A binder for this site on the DUF4242 domain-containing protein from Mesorhizobium had to suit two kinds of surface at once. On one side lay a helix that mixed leucine and proline with small hydroxyl groups and a glutamate. Beside it ran a loop and a strand where nonpolar side chains sat among charged ones. Covering nonpolar groups is generally favorable, but covering their polar neighbors strips away water, a cost that new interactions must repay.

The target sequence: MSLHVLKLVACADGHEQYIDGERHALLVFINANSLESALSATPAHLATCGWQYAEVRDAKELAVEVSSISDDVLRNAAEAALQDGYAIVAYATPITDASS

The starting design, an 85-residue minibinder: SAKIYVKKGNSKKLKGLSVEELKEVVDELDEEELLSFIRNFLRERLTPNEHYFVLRTYRAFRARGDMASARRFLKAFVERVMARQ

Structure prediction before any mutation:
């Protein structure tokens, strides 16, 4: 098992914080046996958290130790993914078609 | 050639195949046949959200010429989906 990082865009649907239908950039950390396994699990994780119609923009295995991540939000998400299997970081500003 | 797996959403020939047999099908199909497999066979077994993700992810791998990753992704997805049914 190793940690993977996915850059996605997805639509909020039933999310507590975001307006249904608005698109947001997401970073998803997933602990998985392979990148392909992480990708295959992604729709279910996102749906559980109120995200639909995800499009993958980038996906890779994390090459660094989680403790070396300087951004507190990202480090905490990566740690949560190691404990809980996955974690989602949502960027609060909605994406418009022009700012994708 | 694996032409019998490609046509028009007729999933009858794939019906009843084991997970391992479906993975072999994924390895045997060409790029257009894989697209048909996603659009016809998998659609019946997936939520719309899942189907959208699978289709978009497949196209992304194909667009960069990474068919090995595309096939591994589809096999992992088939395994996950069939395990829940």
């Amino acid at each position: 098992m190793s940690l993977h990082v996915l850059k996605l865009v997805a639509c909020a649907d039933g999310h507590e914080q975001y307006i249904d239908g608005e698109r947001h950039a997401l970073l998803v950390f997933i602990n998985a046996n392979s990148l392909e396994s992480a990708l295959s699990a992604t729709p279910a994780h996102l749906a559980t958290c109120g995200w639909q119609y995800a499009e993958v923009r980038d996906a890779k295995e994390l090459a660094v130790e989680v403790s070396s991540i300087s951004d507190d939000v990202l480090r905490n998400a990566a740690e949560a993914a190691l404990q809980d299997g996955y974690a989602i970081v949502a960027y609060a500003t909605p994406i418009t078609d022009a700012s994708s | 050639s694996a032409k019998i797996y490609v046509k028009k959403g007729n999933s009858k020939k794939l019906k009843g195949l084991s997970v391992e047999e479906l993975k072999e099908v994924v390895d045997e199909l060409d790029e257009e046949e894989l697209l048909s497999f996603i659009r016809n066979f998998l659609r019946e077994r997936l939520t719309p959200n899942e189907h959208y993700f699978v289709l978009r992810t497949y196209r992304a791998f194909r667009a960069r010429g990474d068919m090995a990753s595309a096939r591994r992704f589809l096999k992992a997805f088939v395994e996950r989906v069939m395990a829940r049914q």

Every binding outcome here, like every structure, came from computation rather than measurement. Each design was built on the running best, initially the starting design, and compared with it.

The first design carried Y52N/S69N, which, per the model, probably impaired recognition of the target. Asparagine replaced an aromatic ring on the binder's helix 4 and a small hydroxyl side chain on its helix 5. Neither this design nor the starting one could be placed reliably on the target, so contacts could not explain the decline.

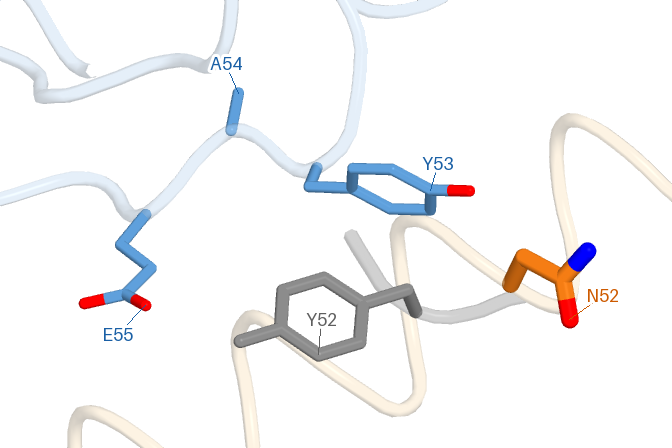
Binder edit Y52N near target Y53, A54 and E55, with the old side chain in gray, the new one in orange and the target's residues in blue. Here and below, any dashes link polar atoms that lie close in one sampled model; only those that persist from model to model count as bonds in the text.

The short version for E50S/Y52E/R56K/R80V: likely worse binding. These edits moved a negative charge along helix 4, removed a ring, exchanged one basic residue for another and took a positive charge off helix 5. With the binding geometry still uncertain, none could be blamed individually.

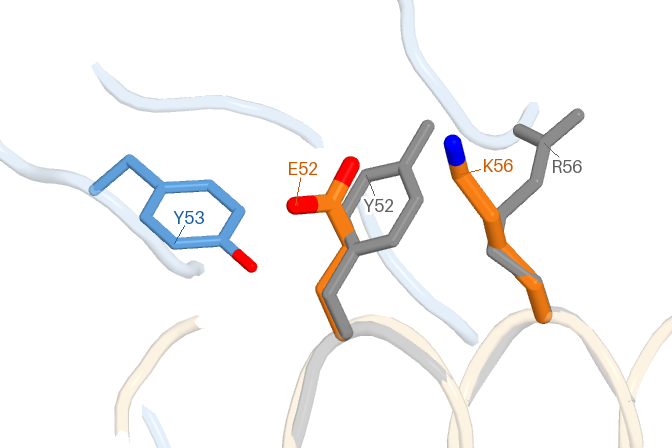
Binder edits Y52E/R56K near target Y53, with the old binder superimposed on the new pose.

N49V/F73N likely gave a poorer binder than the running best. Position 49 on helix 4 went from polar to nonpolar, and position 73 on helix 5 went the opposite way. No dependable interface was available to show which mattered.

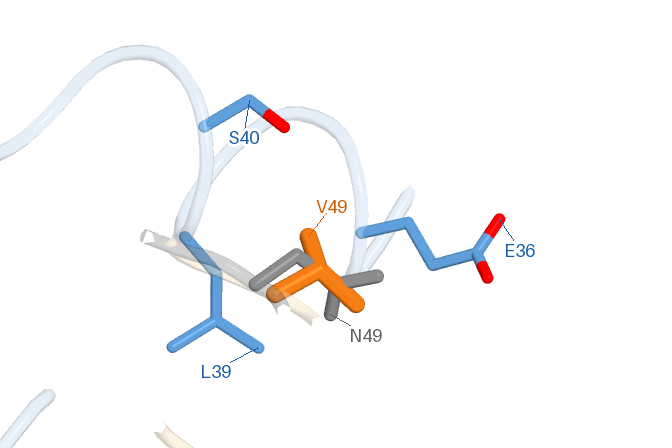
Binder edit N49V with target E36, L39 and S40, the old binder overlaid on the new pose.

Where S36E/Y52R/D66N/R80E was made, the binder's predicted affinity slipped. Each edit altered a charge, in helix 3, helix 4, a loop and helix 5 respectively. The redistribution produced no well-defined complex, leaving the cause open.

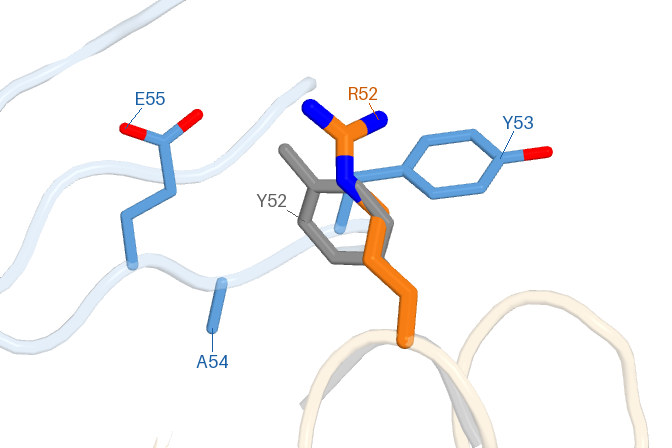
Binder edit Y52R beside target Y53, A54 and E55.

When N49D/F73D was applied, computed binding went down. Both binder positions became acidic, one at the expense of a phenyl ring. Carboxylates are costly to bury, but the placement was too uncertain to test that explanation. The starting design remained the running best.

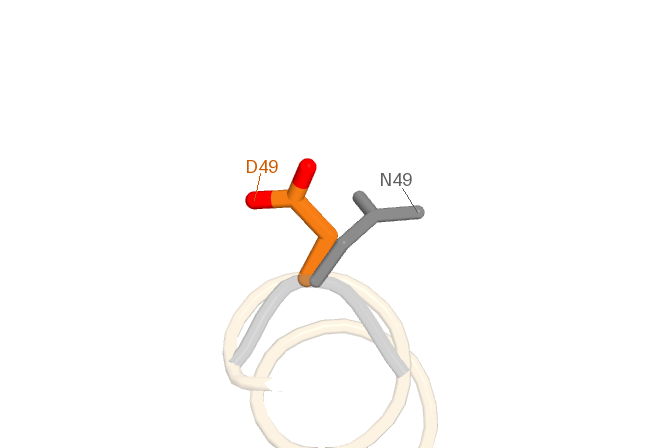
Binder edit N49D, with the old binder superimposed on the new pose and no target residue near enough to draw.

Per the model, A60Y probably enhanced recognition of the target by a large margin. With alanine at this helix 4 position, the binder had no settled placement. With tyrosine it gained one, the new side chain lying against V56, R57 and D58 of the target's strand and hydrogen bonding to the backbone of target A59.

Because the edit came alone, the gain belonged to it. Tyrosine plausibly suited the strand because its ring could cover valine and the carbon portions of charged side chains while its hydroxyl offered a polar partner, all beyond the reach of a methyl group. A60Y was carried forward.

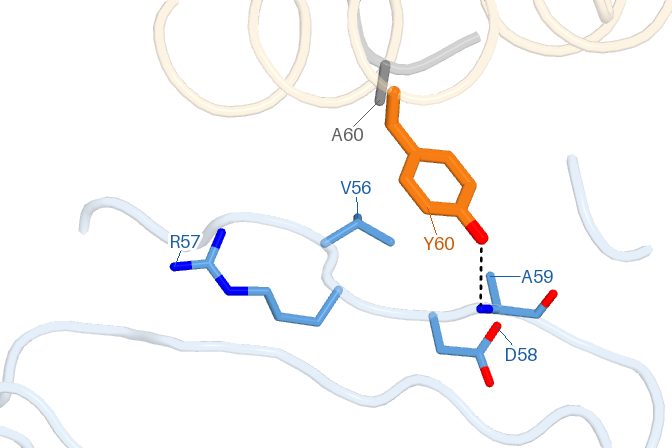
Binder edit A60Y beside target V56, R57, D58 and A59.

For N49V/R72N, the short version was likely far worse binding. In the running best, binder N49 had rested against target Q52 and hydrogen bonded to it and to the backbone of target Y53, while binder R72 had formed a salt bridge with target E36. Valine's side chain cannot hydrogen bond, and asparagine lacks arginine's charge and length. The model no longer found a reliable arrangement, perhaps through either loss or both, and the edits were dropped.

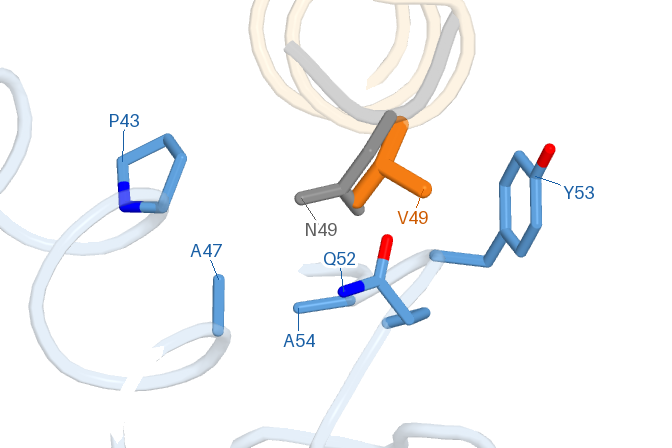
Binder edit N49V, overlaid on the earlier design's pose, with target P43, A47, Q52, Y53 and A54.

R56S/T57V, both on helix 4, likely made a better binder than the running best. Binder R56 had formed a salt bridge with target E55, whereas the much shorter serine hydrogen bonded to the backbone of target V56. Binder T57 had only grazed target L39 and V56, whereas valine, with a methyl in place of the hydroxyl, settled against L39. Elsewhere, binder Y52 gained packing with target E55, and binder F73 with target S40.

A backbone hydrogen bond and a better nonpolar match may together have outweighed the salt bridge, although neither edit was tested alone. Both were kept.

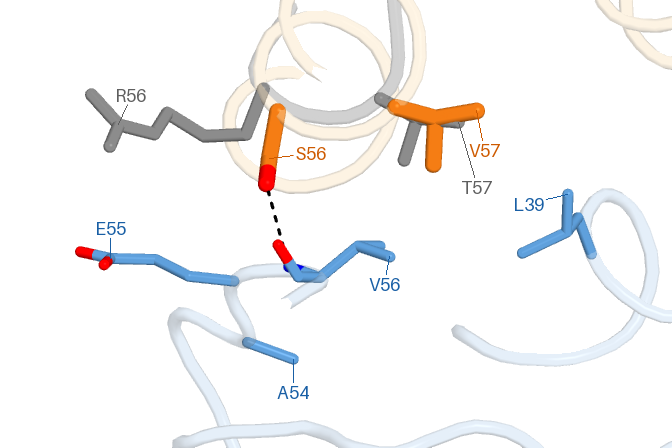
Binder edits R56S/T57V with target L39, A54, E55 and V56.

With Y52F/S69V, modelled affinity was roughly preserved. Phenylalanine kept tyrosine's packing against target Y53, A54 and E55 but lost the hydrogen bond to E55. Binder S69 had merely brushed target E36, and valine found no lasting partner. This suggested that the hydroxyl at binder position 52 was dispensable, though small packing shifts elsewhere may have compensated. The running best stayed unchanged.

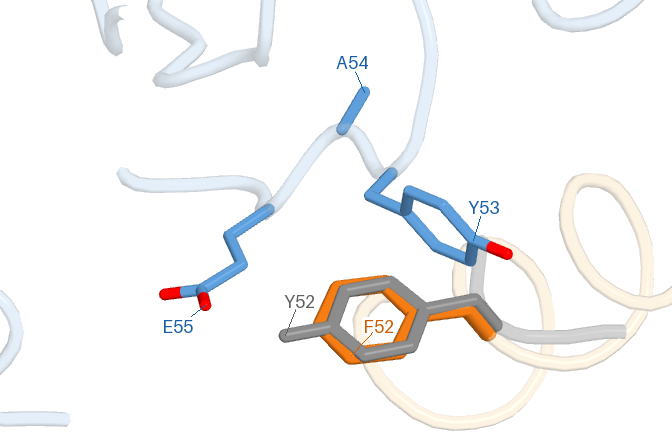
Binder edit Y52F beside target Y53, A54 and E55.

When F53Y/S69T/F77L/R80K was applied, predicted binding stayed about flat. Binder F53 had nestled among target L39, T42, P43, A54 and V56, spanning helix, loop and strand. Tyrosine gave up T42 and V56 but added a hydrogen bond to the backbone of L39.

On the binder's helix 5, T69 only skimmed target L35, L77 lost the contacts that F77 had made with target S40 and P43, and K80 retained just the bond to the S40 backbone from arginine's broader contact. Either the lost interactions mattered little or the gains offset them. None of the edits was kept.

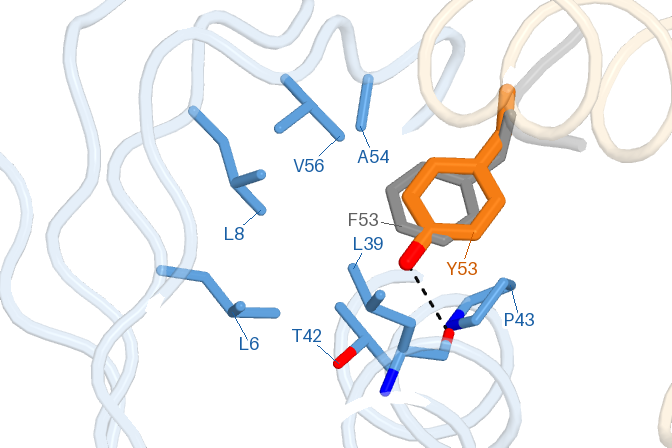
Binder edit F53Y among target L6, L8, L39, T42, P43, A54 and V56.

According to the model, F77E/R84A probably enhanced recognition of the target. At binder position 77, a ring lying against target S40 and P43 gave way to a glutamate that hydrogen bonded to S40. Position 84, farther along helix 5, made no persistent contact before or after. Meanwhile, binder V57 gained contact with target V56 and binder F61 with target L35, while binder F73 and R80 lost contacts with target S40.

A polar partner may have suited that serine better than a ring did. However, both edits also made the binder less positive, and their effects could not be separated. The pair joined the running best.

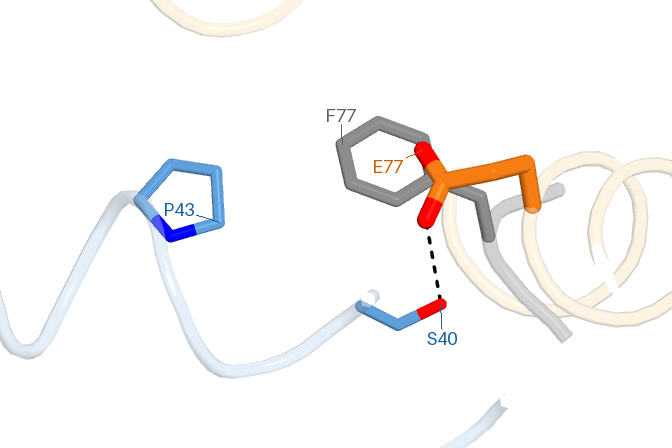
Binder edit F77E beside target S40 and P43.

The short version for Y60H: likely no real change in binding. The binder's tyrosine had covered target V56 through A59, hydrogen bonding to D58 and the A59 backbone. Histidine kept only the packing against V56 and D58. Since the smaller ring did about as well, a flat surface against the strand seemed more important than those particular hydrogen bonds. Tyrosine stayed in the running best.

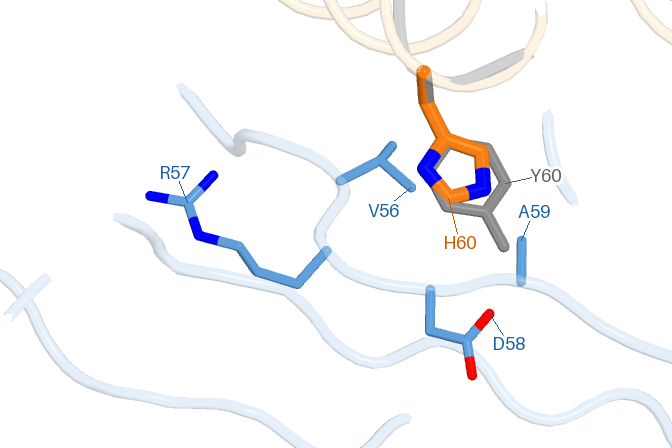
Binder edit Y60H with target V56, R57, D58 and A59.

N49S/Y52H/Y60W/A76I likely yielded a better binder than the running best. At the target's loop, binder S49 kept asparagine's contact with Q52 and its bond to the Y53 backbone, adding a hydrogen bond to Q52 and packing against Y53. Binder H52 lost target A54 but still met Y53 and hydrogen bonded to E55. Along the target's strand, binder W60 covered V56, D58 and A59, exchanging tyrosine's hydrogen bonds for one to the R57 backbone, a role suited to the indole NH. At the target's helix, binder I76 reached both E36 and S37, where alanine had touched only E36.

Unedited binder residues shifted too: P48 met target Y53, S69 hydrogen bonded to target E36, and F73 regained target S40, while F53 lost target V56. The gain may have reflected a closer fit across the site, with no single edit shown to be responsible. All four were carried forward.

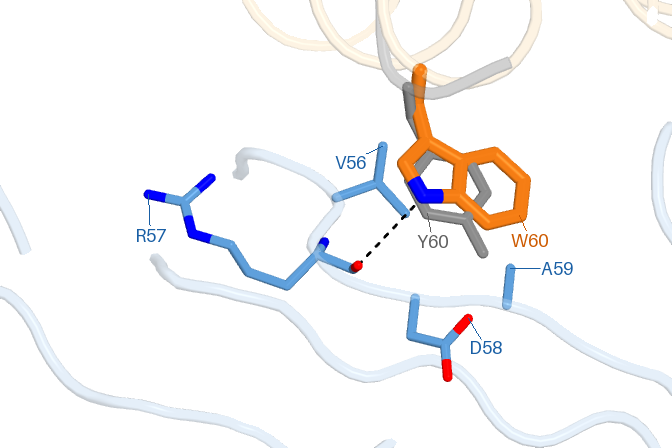
Binder edit Y60W beside target V56, R57, D58 and A59.

Where P48Y/V57F/R72P/F73L was made, predicted affinity fell sharply. Binder P48 had leaned on target Y53 and binder V57 on target L39, while binder R72 had paired with target E36 and binder F73 had covered target E36, L39 and S40. After the edits, no trustworthy placement remained. Proline removed the charge needed for the salt bridge and may have distorted helix 5, since it lacks a backbone NH. Phenylalanine may also have crowded the space that valine had filled. The edits were discarded.

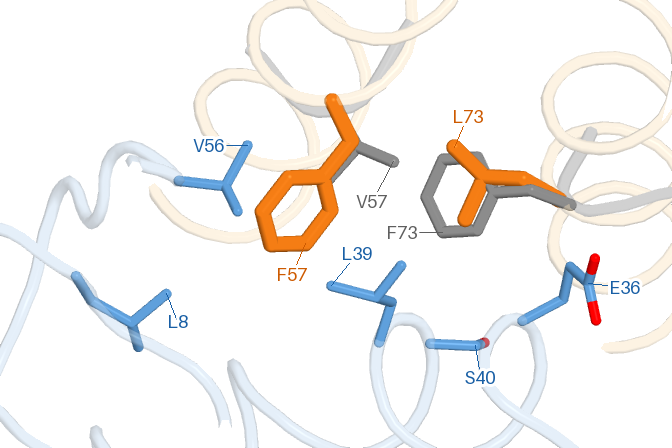
Binder edits V57F/F73L, superimposed on the earlier design's pose, with target L8, E36, L39, S40 and V56.

When F61D/R72K/F73S/R80M was applied, computed binding went down steeply. Binder F61 and F73 had both rested against target L39, binder R72 had bridged to target E36, and binder R80 had only grazed target S40. The new complex was too uncertain to interpret. Replacing the rings around a leucine with aspartate and serine plausibly dismantled a hydrophobic cluster, though the milder edits at 72 and 80 could have contributed. The running best stood.

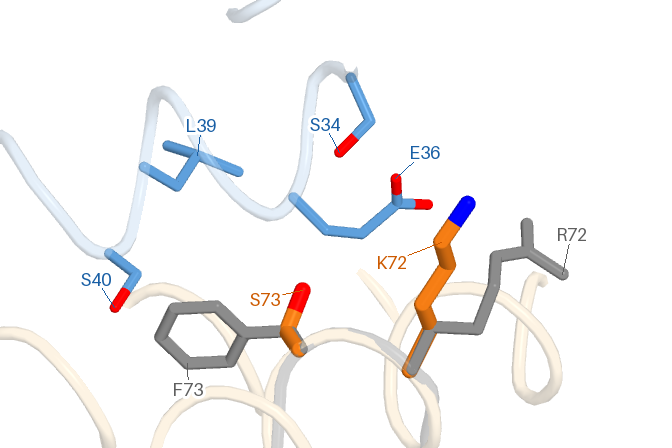
Binder edits F73S/R72K, overlaid on the earlier design's pose, with target S34, E36, L39 and S40.

Per the model, R45I/S49A/W60I/S69A probably impaired recognition of the target. Binder A49 still touched target Y53 but lost serine's hydrogen bonds to the loop, and binder A69 touched target E36 without bonding to it. Binder I60 reached only target R57, where tryptophan had spread along the strand. Position 45 on helix 3 had no stable contact in either form.

Binder R64 picked up a salt bridge with target D58 and a bond to the target's A59 backbone, but binder P48 and H52 lost their packing against target Y53. The new interactions apparently failed to make up for the missing ring and hydroxyls, and the edits were not kept.

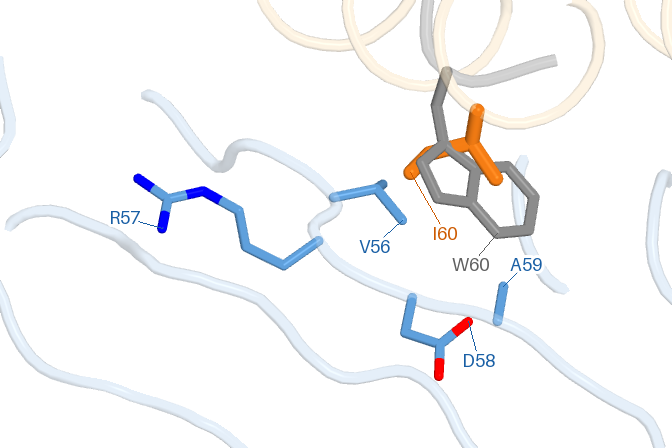
Binder edit W60I with target V56, R57, D58 and A59.

For F53L/S56Y, the short version was likely much worse binding. Binder F53 had fitted against target L39, T42, P43 and A54, while binder S56 had touched target E55 and bonded to the target's V56 backbone. The edited binder could not be positioned with confidence. Leucine may have filled the ring's space poorly, or a rigid tyrosine may have obstructed a spot that had accommodated small serine and flexible arginine. Both edits were dropped.

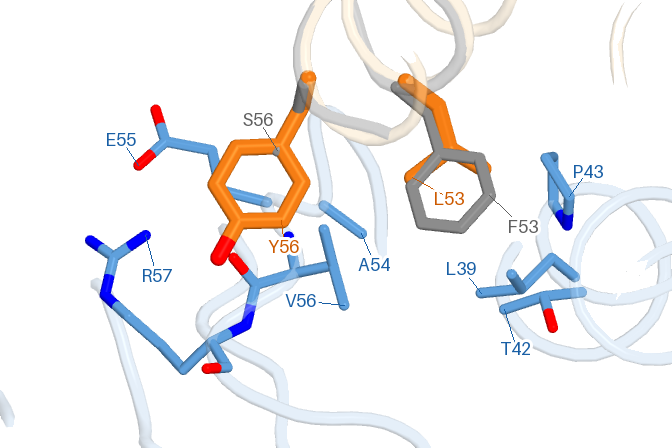
Binder edits F53L/S56Y, superimposed on the earlier design's pose, with target L39, T42, P43, A54, E55, V56 and R57.

The best design overall differed from the start by N49S/Y52H/R56S/T57V/A60W/A76I/F77E/R84A. It had a confidently modelled interface and was predicted to bind far better than the starting design.

Its sequence: SAKIYVKKGNSKKLKGLSVEELKEVVDELDEEELLSFIRNFLRERLTPSEHHFVLSVYRWFRARGDMASARRFLKIEVERVMAAQ

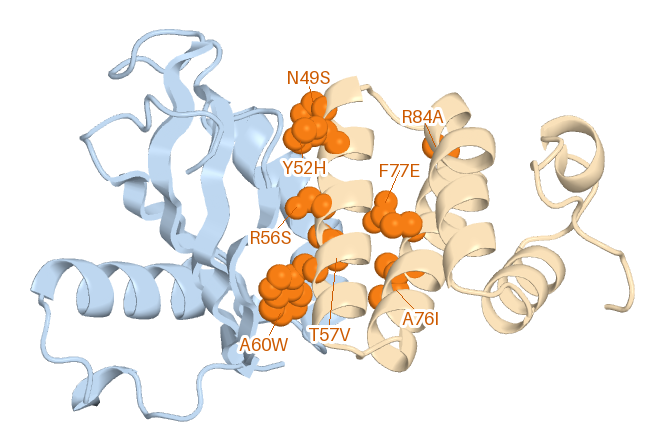
The whole final complex, with the target in pale blue, the binder in pale orange and side chains that differ from the start as orange spheres.

Against the target's strand, the predictions favored an aromatic residue at binder position 60, the clearest lesson because single edits supported it. Tyrosine far outperformed alanine, histidine roughly matched tyrosine, and tryptophan appeared in the best design. The other preferences rested on combined edits and were less certain. Around target L39, they pointed to a nonpolar cluster of binder V57, F61, F73 and a ring at 53. Toward the target's loop and strand, they pointed to small hydrogen-bonding side chains at binder 49 and 56, with a ring at 52. Along the target's helix, binder R72 supplied a positive charge for target E36, with binder S69 and I76 alongside, and binder E77 offered an acceptor to target S40.

The predictions disfavored combinations that made binder 61 or 73 polar, removed side-chain hydrogen bonding at 49, put asparagine or proline at 72, exchanged the rings at 53 or 60 for branched aliphatic side chains, or introduced bulky rings at 56 or 57.